Designing a Minibinder for Chitinophaga Magnesium-Dependent Phosphatase-1

The target is magnesium-dependent phosphatase-1 from Chitinophaga. Its site is made largely of loops and helices, with hydrophobic side chains lying among polar and charged ones.

Target sequence: MEQVILLDIDGVMITAVSWRPVSLQGDEFYAFSPVAQQWLDWLMTQCNAHIILTSNHRSRYSNEAWLQLFRGRCPHVKSVQVMDDYLPPKKGMTRLQELNEWVRLHGDRHRYVIIDDDSSLLSLTEKARPRWVRTMPIMGLDQVAAEKALAVLQAH

The starting binder, 78 residues long: MTEEERLLKEIGEILAEIKAEGIDEELDISMREQIQAIMKEPDLKTLAEKYRAVKEFLEEFLEFVRELKREEEEEGEQ

Here is the predicted structure of the unmutated complex.
Amino acid sequence: MEQVILLDIDGVMITAVSWRPVSLQGDEFYAFSPVAQQWLDWLMTQCNAHIILTSNHRSRYSNEAWLQLFRGRCPHVKSVQVMDDYLPPKKGMTRLQELNEWVRLHGDRHRYVIIDDDSSLLSLTEKARPRWVRTMPIMGLDQVAAEKALAVLQAH
Amino acid sequence: MTEEERLLKEIGEILAEIKAEGIDEELDISMREQIQAIMKEPDLKTLAEKYRAVKEFLEEFLEFVRELKREEEEEGEQ
């Protein structure tokens, strides 16, 4: 069964802390939190998951550009596609609506995990909610979140 | 008292408040990992800068712990 990580950026790969101003890397995108970068890369060494990017930034680049951006930070990332490739064309969908729709259309065919800080995801369907690893925006994807994500990907 | 010494004392006070709230092992691991990451941050050049960042993180973390406990109380209400 194909493994999928439904991955946000803000509050996951980029932390919302006052002590660390947002800065750019050489590819002109924001630097990831070093902790989140380390743990996403570790997670990629532990599984063959395909990343589906849910971020509000996802329209900024092509799938190939996103892959190169992610591999420049996390060399073990194998594939990245934007969420839009998996959903019908619609405007104004909330993160919760997008995730519920993805789960409805694709969830039974994948072992998946949702890594996201958005509190509206407390309202995910009962099917999807155990697949959500909630991050805290001040910490993002850390050791605890990454280990939970791997456990979700390995569970039935 | 130096700025570093004052900041370290303030950090200790916030850590005591976090301990008083009570955190599980997962939150403790997450907290310690962030503190270590701040201490290694190359853009923070001085010990005072690192301690200010740790203090700010711990202030935000304490707020988060209190929020989490309030959410748990709401979920547990009948």
């Amino acid at each position: 069964m194909e493994q999928v990580i439904l991955l946000d950026i803000d509050g996951v790969m980029i932390t919302a802390v006052s002590w660390r101003p947002v800065s750019l890397q050489g590819d002109e995108f924001y630097a990831f939190s070093p902790v989140a970068q380390q743990w996403l890369d570790w997670l990629m060494t532990q599984c063959n998951a395909h990343i589906i990017l849910t971020s509000n930034h996802r329209s900024r680049y092509s799938n190939e550009a996103w892959l190169q951006l992610f591999r420049g930070r996390c060399p073990h990332v194998k594939s990245v596609q934007v969420m839009d490739d998996y959903l019908p064309p619609k405007k104004g969908m909330t993160r919760l609506q997008e995730l519920n729709e993805w789960v409805r259309l694709h969830g039974d065919r994948h072992r998946y995990v949702i890594i996201d800080d958005d509190s509206s995801l407390l309202s995910l369907t009962e099917k999807a909610r155990p697949r959500w690893v909630r991050t805290m925006p001040i910490m993002g994807l850390d050791q605890v979140a990454a280990e939970k994500a791997l456990a979700v990907l390995q569970a039935h | 008292m130096t700025e570093e010494e004052r900041l370290l004392k303030e950090i200790g006070e916030i850590l005591a408040e976090i301990k008083a709230e009570g955190i599980d092992e997962e939150l403790d691991i997450s907290m310690r990992e962030q503190i270590q990451a701040i201490m290694k941050e190359p853009d923070l050049k001085t010990l005072a800068e690192k301690y200010r960042a740790v203090k700010e993180f711990l202030e935000e973390f304490l707020e988060f712990v209190r929020e989490l406990k309030r959410e748990e109380e709401e979920e547990g209400e009948q």

All structures and binding outcomes here come from computation, and none has been measured. Each candidate is built from and compared with the reference, the best design so far, which is initially the starting binder. Substitutions always refer to the binder.

1. Problem: Should I expect I38A/L44I/F61L to boost binding? Solution: No, the prediction is for no change. Ala38 in helix 2 and Ile44 in the following loop still rest against the target's Trp19, while Leu61 in helix 3 takes over phenylalanine's contacts with the target's Ile138 and Met139. These positions seem to accept other hydrophobic shapes. The reference stays.

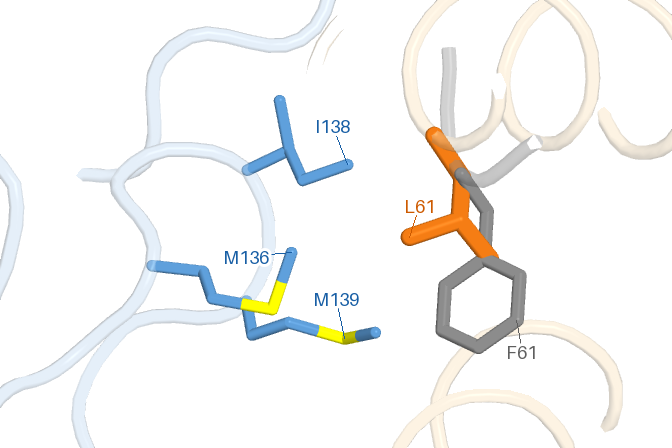
F61L near the target's Met136, Ile138 and Met139, with the old side chain gray, the new one orange and target residues blue. Only one of the repeated predictions is pictured each time, with dashes for its possible hydrogen bonds; the description keeps to bonds found in a majority of the models.

2. Problem: Does binding survive I29R intact? Solution: Yes, it is predicted to be about the same. This helix 2 position keeps touching the target's Val144, and arginine adds a salt bridge to the target's Glu147. Meanwhile, the binder's Glu33 and Gln34 lose interactions with the target's Trp39 and Met139, respectively, which may cancel the gain. The substitution is not kept.

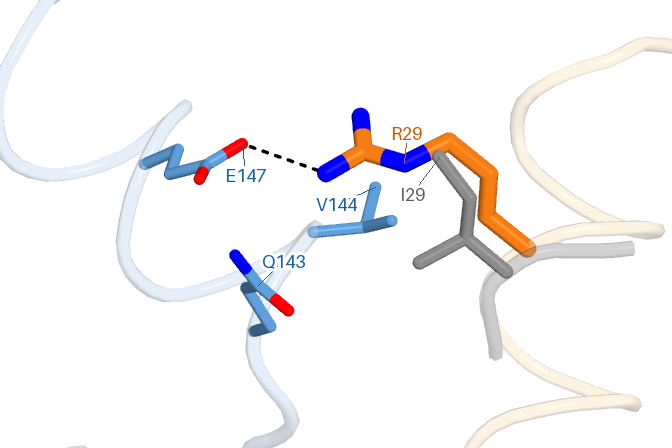
I29R with the target's Gln143, Val144 and Glu147.

3. Problem: Does E26D/Q34H/E56S confer improved recognition of the target? Solution: Yes, predicted recognition improves. In helix 2, Asp26 preserves glutamate's contact with the target's Val144 and salt bridge to Lys148. His34 gives up glutamine's hydrogen bond to the target's Met139 backbone, but lies against Val35, Met139 and Asp142 and hydrogen-bonds to Asp142. In helix 3, Ser56 forms a hydrogen bond to the target's Ser18, which glutamate only grazed. Histidine's polar ring plausibly suits its mixed surroundings, though no substitution can be credited alone. All three enter the reference.

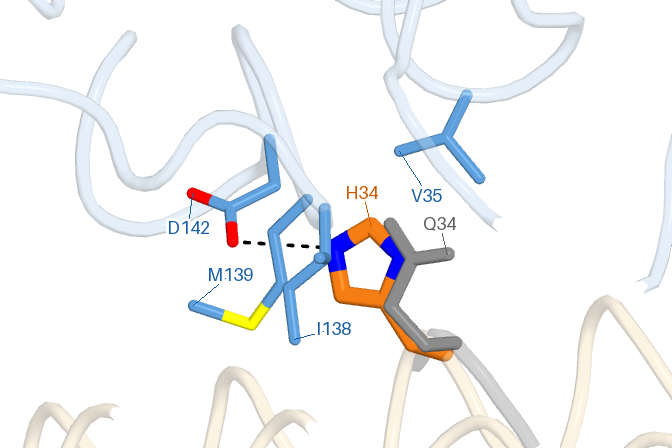
Q34H with the target's Val35, Ile138, Met139 and Asp142.

4. Problem: Would the binder bind better or worse after M31V/H34W/L44M? Solution: Worse, according to the prediction. Trp34 spreads onto the target's Trp19, Ser33 and Pro34 and bonds to the Met139 backbone, but loses histidine's hold on Asp142. Met44 slips away from the target's Trp19, and position 31 in helix 2 remains marginal. Either loss could matter, and a broader footprint does not guarantee a gain. The reference stays.

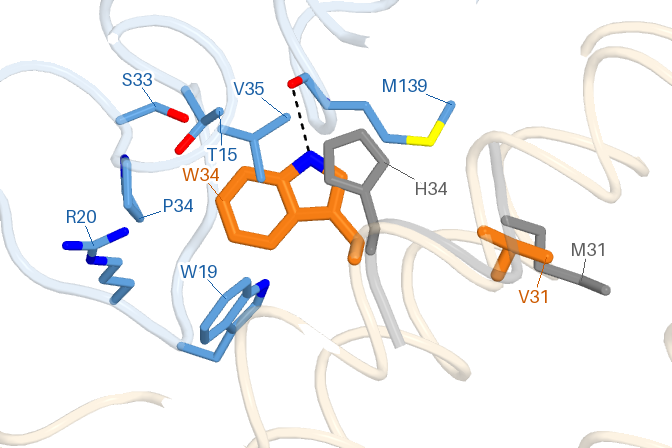
H34W and M31V with target residues including Trp19, Pro34, Val35 and Met139.

5. Problem: What does I38V/A53Y/E60W do to binding? Solution: It greatly weakens predicted binding. Val38 and, in helix 3, Tyr53 still meet the target's Trp19. Trp60 keeps glutamate's contact with the target's Ile138 but not its hydrogen bonds to Ser18. The binder's Ser56 and His34 also lose their bonds to the target's Ser18 and Asp142, respectively. The two large rings may be displacing the binder. Nothing is kept.

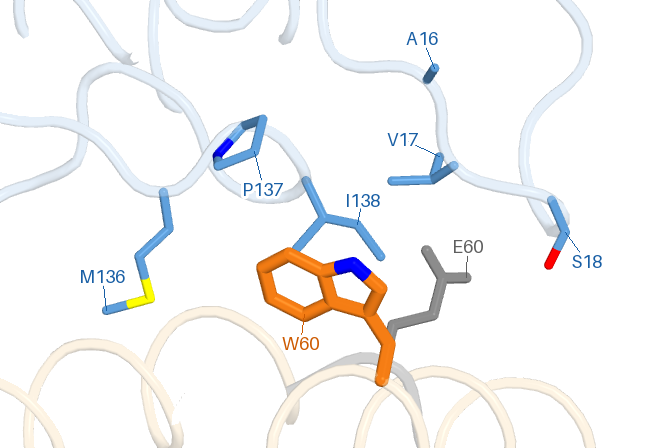
E60W with target residues including Val17, Ser18 and Ile138.

6. Problem: Tag the F64M variant with one of: better, worse, tie. Solution: Better, as modelled. From this helix 3 position, phenylalanine touches only the target's Met136, whereas methionine also reaches Ile138 and Met139. A flexible hydrophobic chain probably follows this surface more closely than a rigid ring. The gain comes even though the binder's Ser56 loses its bond to the target's Ser18. F64M joins the reference.

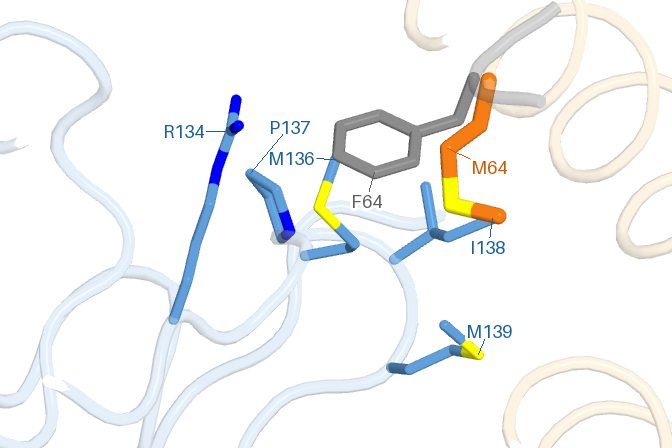
F64M with target residues including Met136, Ile138 and Met139.

7. Problem: Should I expect I29R/E33L/V65A to boost binding? Solution: No, expect little change. Arg29 again pairs with the target's Glu147. Leu33 in helix 2 still touches the target's Gln143 but drops glutamate's hydrogen bonds to Trp39 and the Gln143 backbone. It also removes a negative charge beside the target's Asp142, so gains and losses may balance. Position 65 in helix 3 has no stable target contact either way. The reference stays.

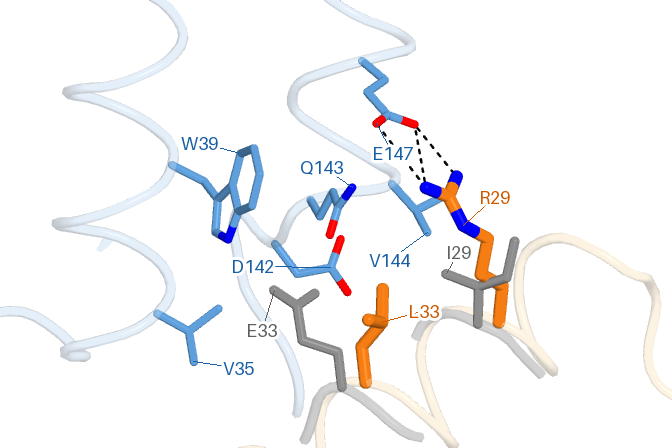
E33L and I29R with target residues including Trp39, Asp142, Gln143 and Glu147.

8. Problem: Does binding survive E60D intact? Solution: Yes, it is computed to be essentially intact. The shorter aspartate stays against the target's Ile138 but loses the hydrogen bonds to Ser18 and its backbone. Those bonds therefore seem dispensable, and their loss alone is unlikely to explain candidate 5. The reference keeps Glu60.

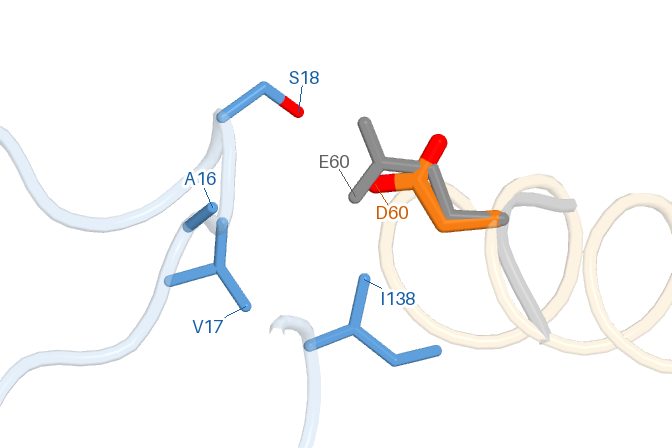
E60D with the target's Ala16, Val17, Ser18 and Ile138.

9. Problem: Does H34F/E41Q/A53L confer improved recognition of the target? Solution: No, predicted recognition is far worse. The binder has no reliable placement, so its new contacts are unknown. Phenylalanine cannot make histidine's hydrogen bond to the target's Asp142, and glutamine in the loop cannot make glutamate's salt bridge to the target's Arg20. Leu53 also adds bulk where alanine met the target's Trp19. Any of these could contribute, and none is kept.

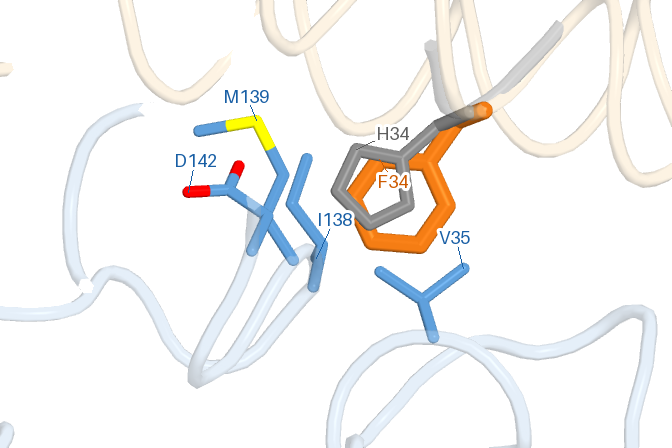
H34F with the target's Val35, Ile138, Met139 and Asp142, the variant laid onto the earlier design's pose.

10. Problem: Would the binder bind better or worse after E33I/S56Y/F61S? Solution: Worse, in the model. Ile33 loses glutamate's hydrogen bonds, and Ser61 all but abandons phenylalanine's packing against the target's Ile138 and Met139. Tyr56 gains contact with the target's Val17 and Ser18, while the binder's Glu60 stops bonding to Ser18. Since similar losses at 33 and 60 were tolerated earlier, the missing hydrophobic bulk at 61 is a reasonable suspect. The reference stays.

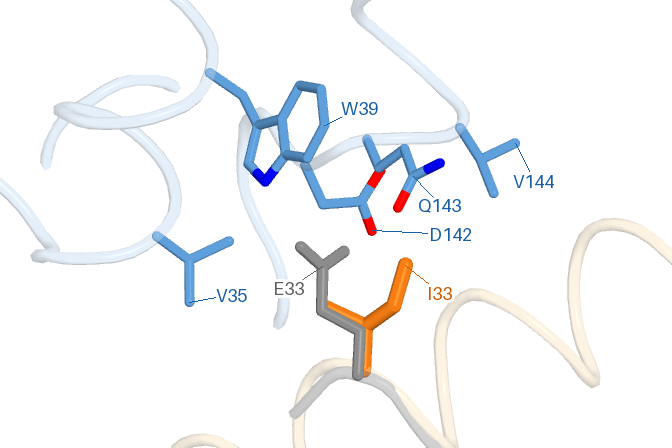
E33I with target residues including Trp39, Asp142 and Gln143.

11. Problem: What does S30K/S56N/L68F do to binding? Solution: It is predicted to weaken binding. In helix 2, Lys30 still touches the target's Met139, reaches Val144 and trades serine's hydrogen bond to Asp142 for a salt bridge. Asn56 remains peripheral, and Phe68 in helix 3 meets the target's Met136 as leucine did. The binder's Glu60 loses its bond to the target's Ser18 backbone, but the contacts offer no clear explanation. Nothing is kept.

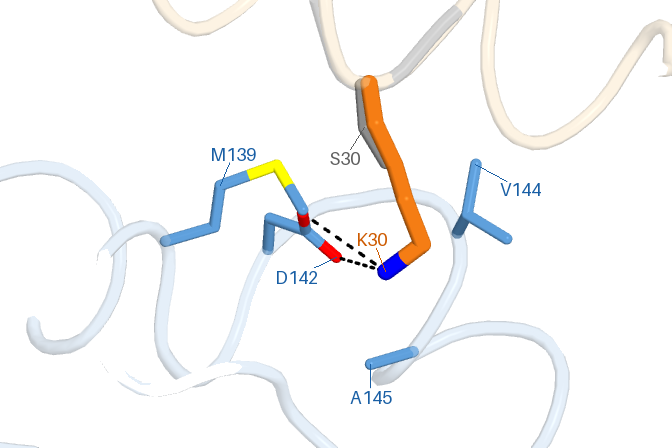
S30K with the target's Met139, Asp142, Val144 and Ala145.

12. Problem: Tag the S30T/E33Q/F57A variant with one of: better, worse, tie. Solution: Much worse, by prediction. No convincing complex emerges. Alanine at 57 in helix 3 removes a ring that lay against the target's Ile138 and Met139, a plausible cause. However, Thr30 adds a branch where serine met the target's Asp142, and Gln33 alters a hydrogen-bonding side chain, so the effects cannot be separated. The reference stays.

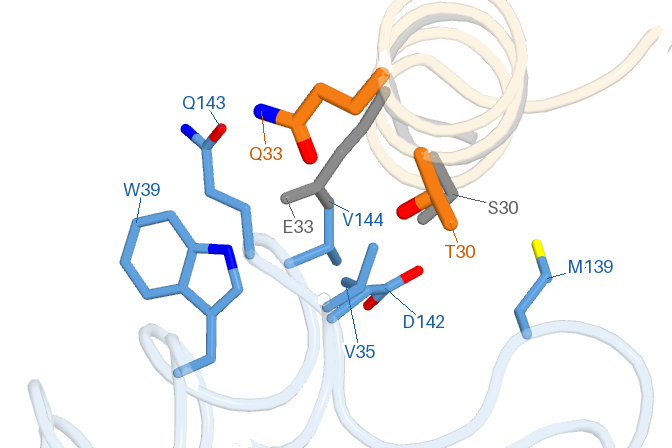
E33Q and S30T with target residues including Trp39, Met139 and Asp142, the variant laid onto the earlier design's pose.

13. Problem: Should I expect S30E/L68Y/E75R to boost binding? Solution: No, expect a steep decline. The model cannot place this candidate with confidence. Glu30 would bring a longer, negative side chain to the target's Asp142, probably inviting crowding and repulsion. Tyr68 enlarges a residue that rested on the target's Met136, while position 75, late in helix 3, only brushed the target's Leu122. None is kept.

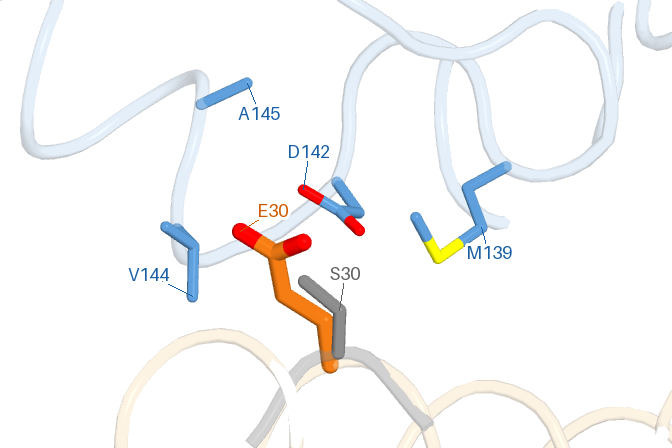
S30E with the target's Met139, Asp142, Val144 and Ala145, the variant laid onto the earlier design's pose.

14. Problem: Does binding survive E41K/E60L/M64R intact? Solution: No, predicted binding weakens sharply. The binder's position becomes uncertain. Lys41 reverses the charge that paired with the target's Arg20, and Arg64 puts a charge where methionine nestled among the target's Met136, Ile138 and Met139. Both look unfavorable, and Leu60 additionally cannot hydrogen-bond to the target's Ser18. The reference stays.

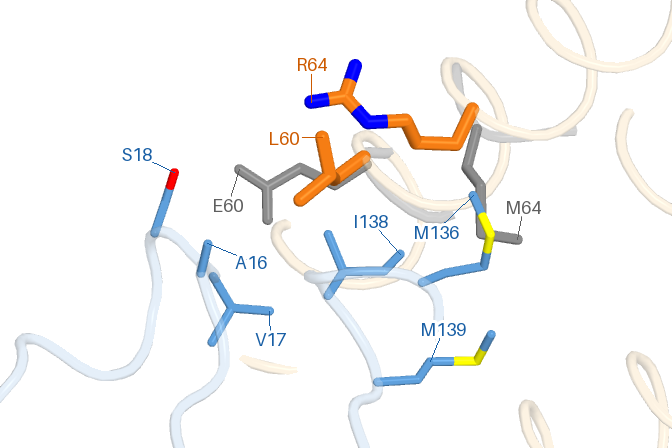
M64R and E60L with target residues including Ser18, Met136, Ile138 and Met139, the variant laid onto the earlier design's pose.

15. Problem: Does D26R/H34I/L68Q confer improved recognition of the target? Solution: No, computed recognition is much worse. Arg26 pairs with the target's Glu147 but gives up aspartate's contacts with Val144 and Lys148. Ile34 retains only the target's Met139 from histidine's partners, and polar Gln68 scarcely reaches the target's Met136. The binder's Ile29 and Ser30 also lose packing, suggesting a loosened helix 2. Nothing is kept.

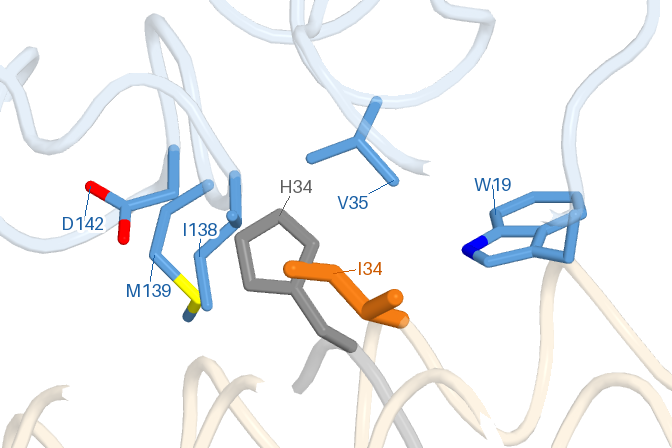
H34I with target residues including Val35, Met139 and Asp142.

16. Problem: Would the binder bind better or worse after S30W? Solution: Far worse, the model suggests. This substitution alone leaves the binder without a dependable binding position. Serine fits against the target's Met139 while hydrogen-bonding to Asp142, and tryptophan probably has no room there. Limited space would also fit the declines of the candidates carrying lysine, threonine or glutamate at 30, though those had other substitutions. The reference stays.

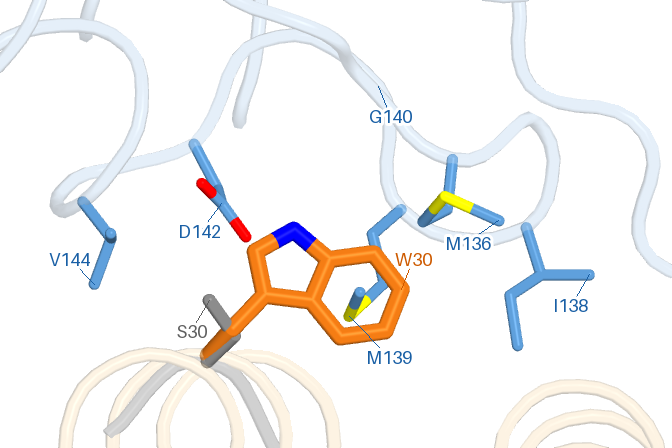
S30W with target residues including Met139, Gly140 and Asp142, the variant laid onto the earlier design's pose.

The best design overall is candidate 6, carrying E26D/Q34H/E56S/F64M. Its interface is modelled with confidence, and its predicted binding is far better than the starting binder's.

Final sequence: MTEEERLLKEIGEILAEIKAEGIDEDLDISMREHIQAIMKEPDLKTLAEKYRAVKSFLEEFLEMVRELKREEEEEGEQ

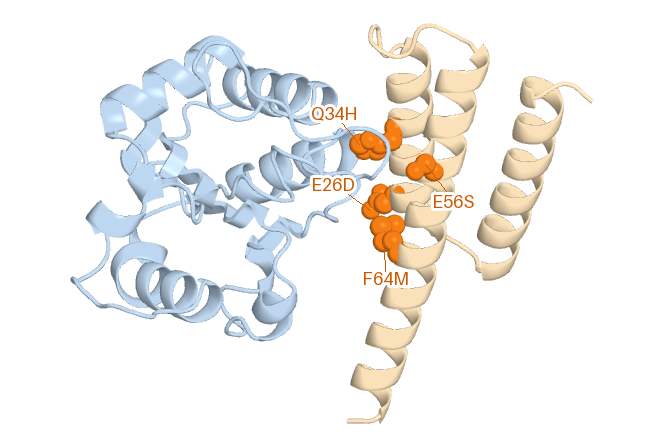
The whole final complex, with the target pale blue, the binder pale orange and side chains that differ from the start shown as orange spheres.

The predictions favor hydrophobic coverage of the target's Met136, Ile138 and Met139 from helix 3: phenylalanine at binder position 57, phenylalanine or leucine at 61, flexible methionine at 64 and leucine at 68. On helix 2, they favor a small serine at 30 and histidine at 34, both hydrogen-bonding to the target's Asp142. Binder positions 38, 44 and 53 cover the target's Trp19 with small or medium aliphatic side chains, while acidic residues at 26, 41 and 71 meet the target's Lys148, Arg20 and Arg134, respectively. Positions 29, 33 and 60 allow some variation.

The clearest thing to avoid is bulk at 30. On the weaker evidence of combined substitutions, the predictions also disfavor enlarging 53, replacing histidine at 34 with a hydrophobic residue, reversing the charges at 26 or 41, and putting small or polar side chains on the hydrophobic face of helix 3.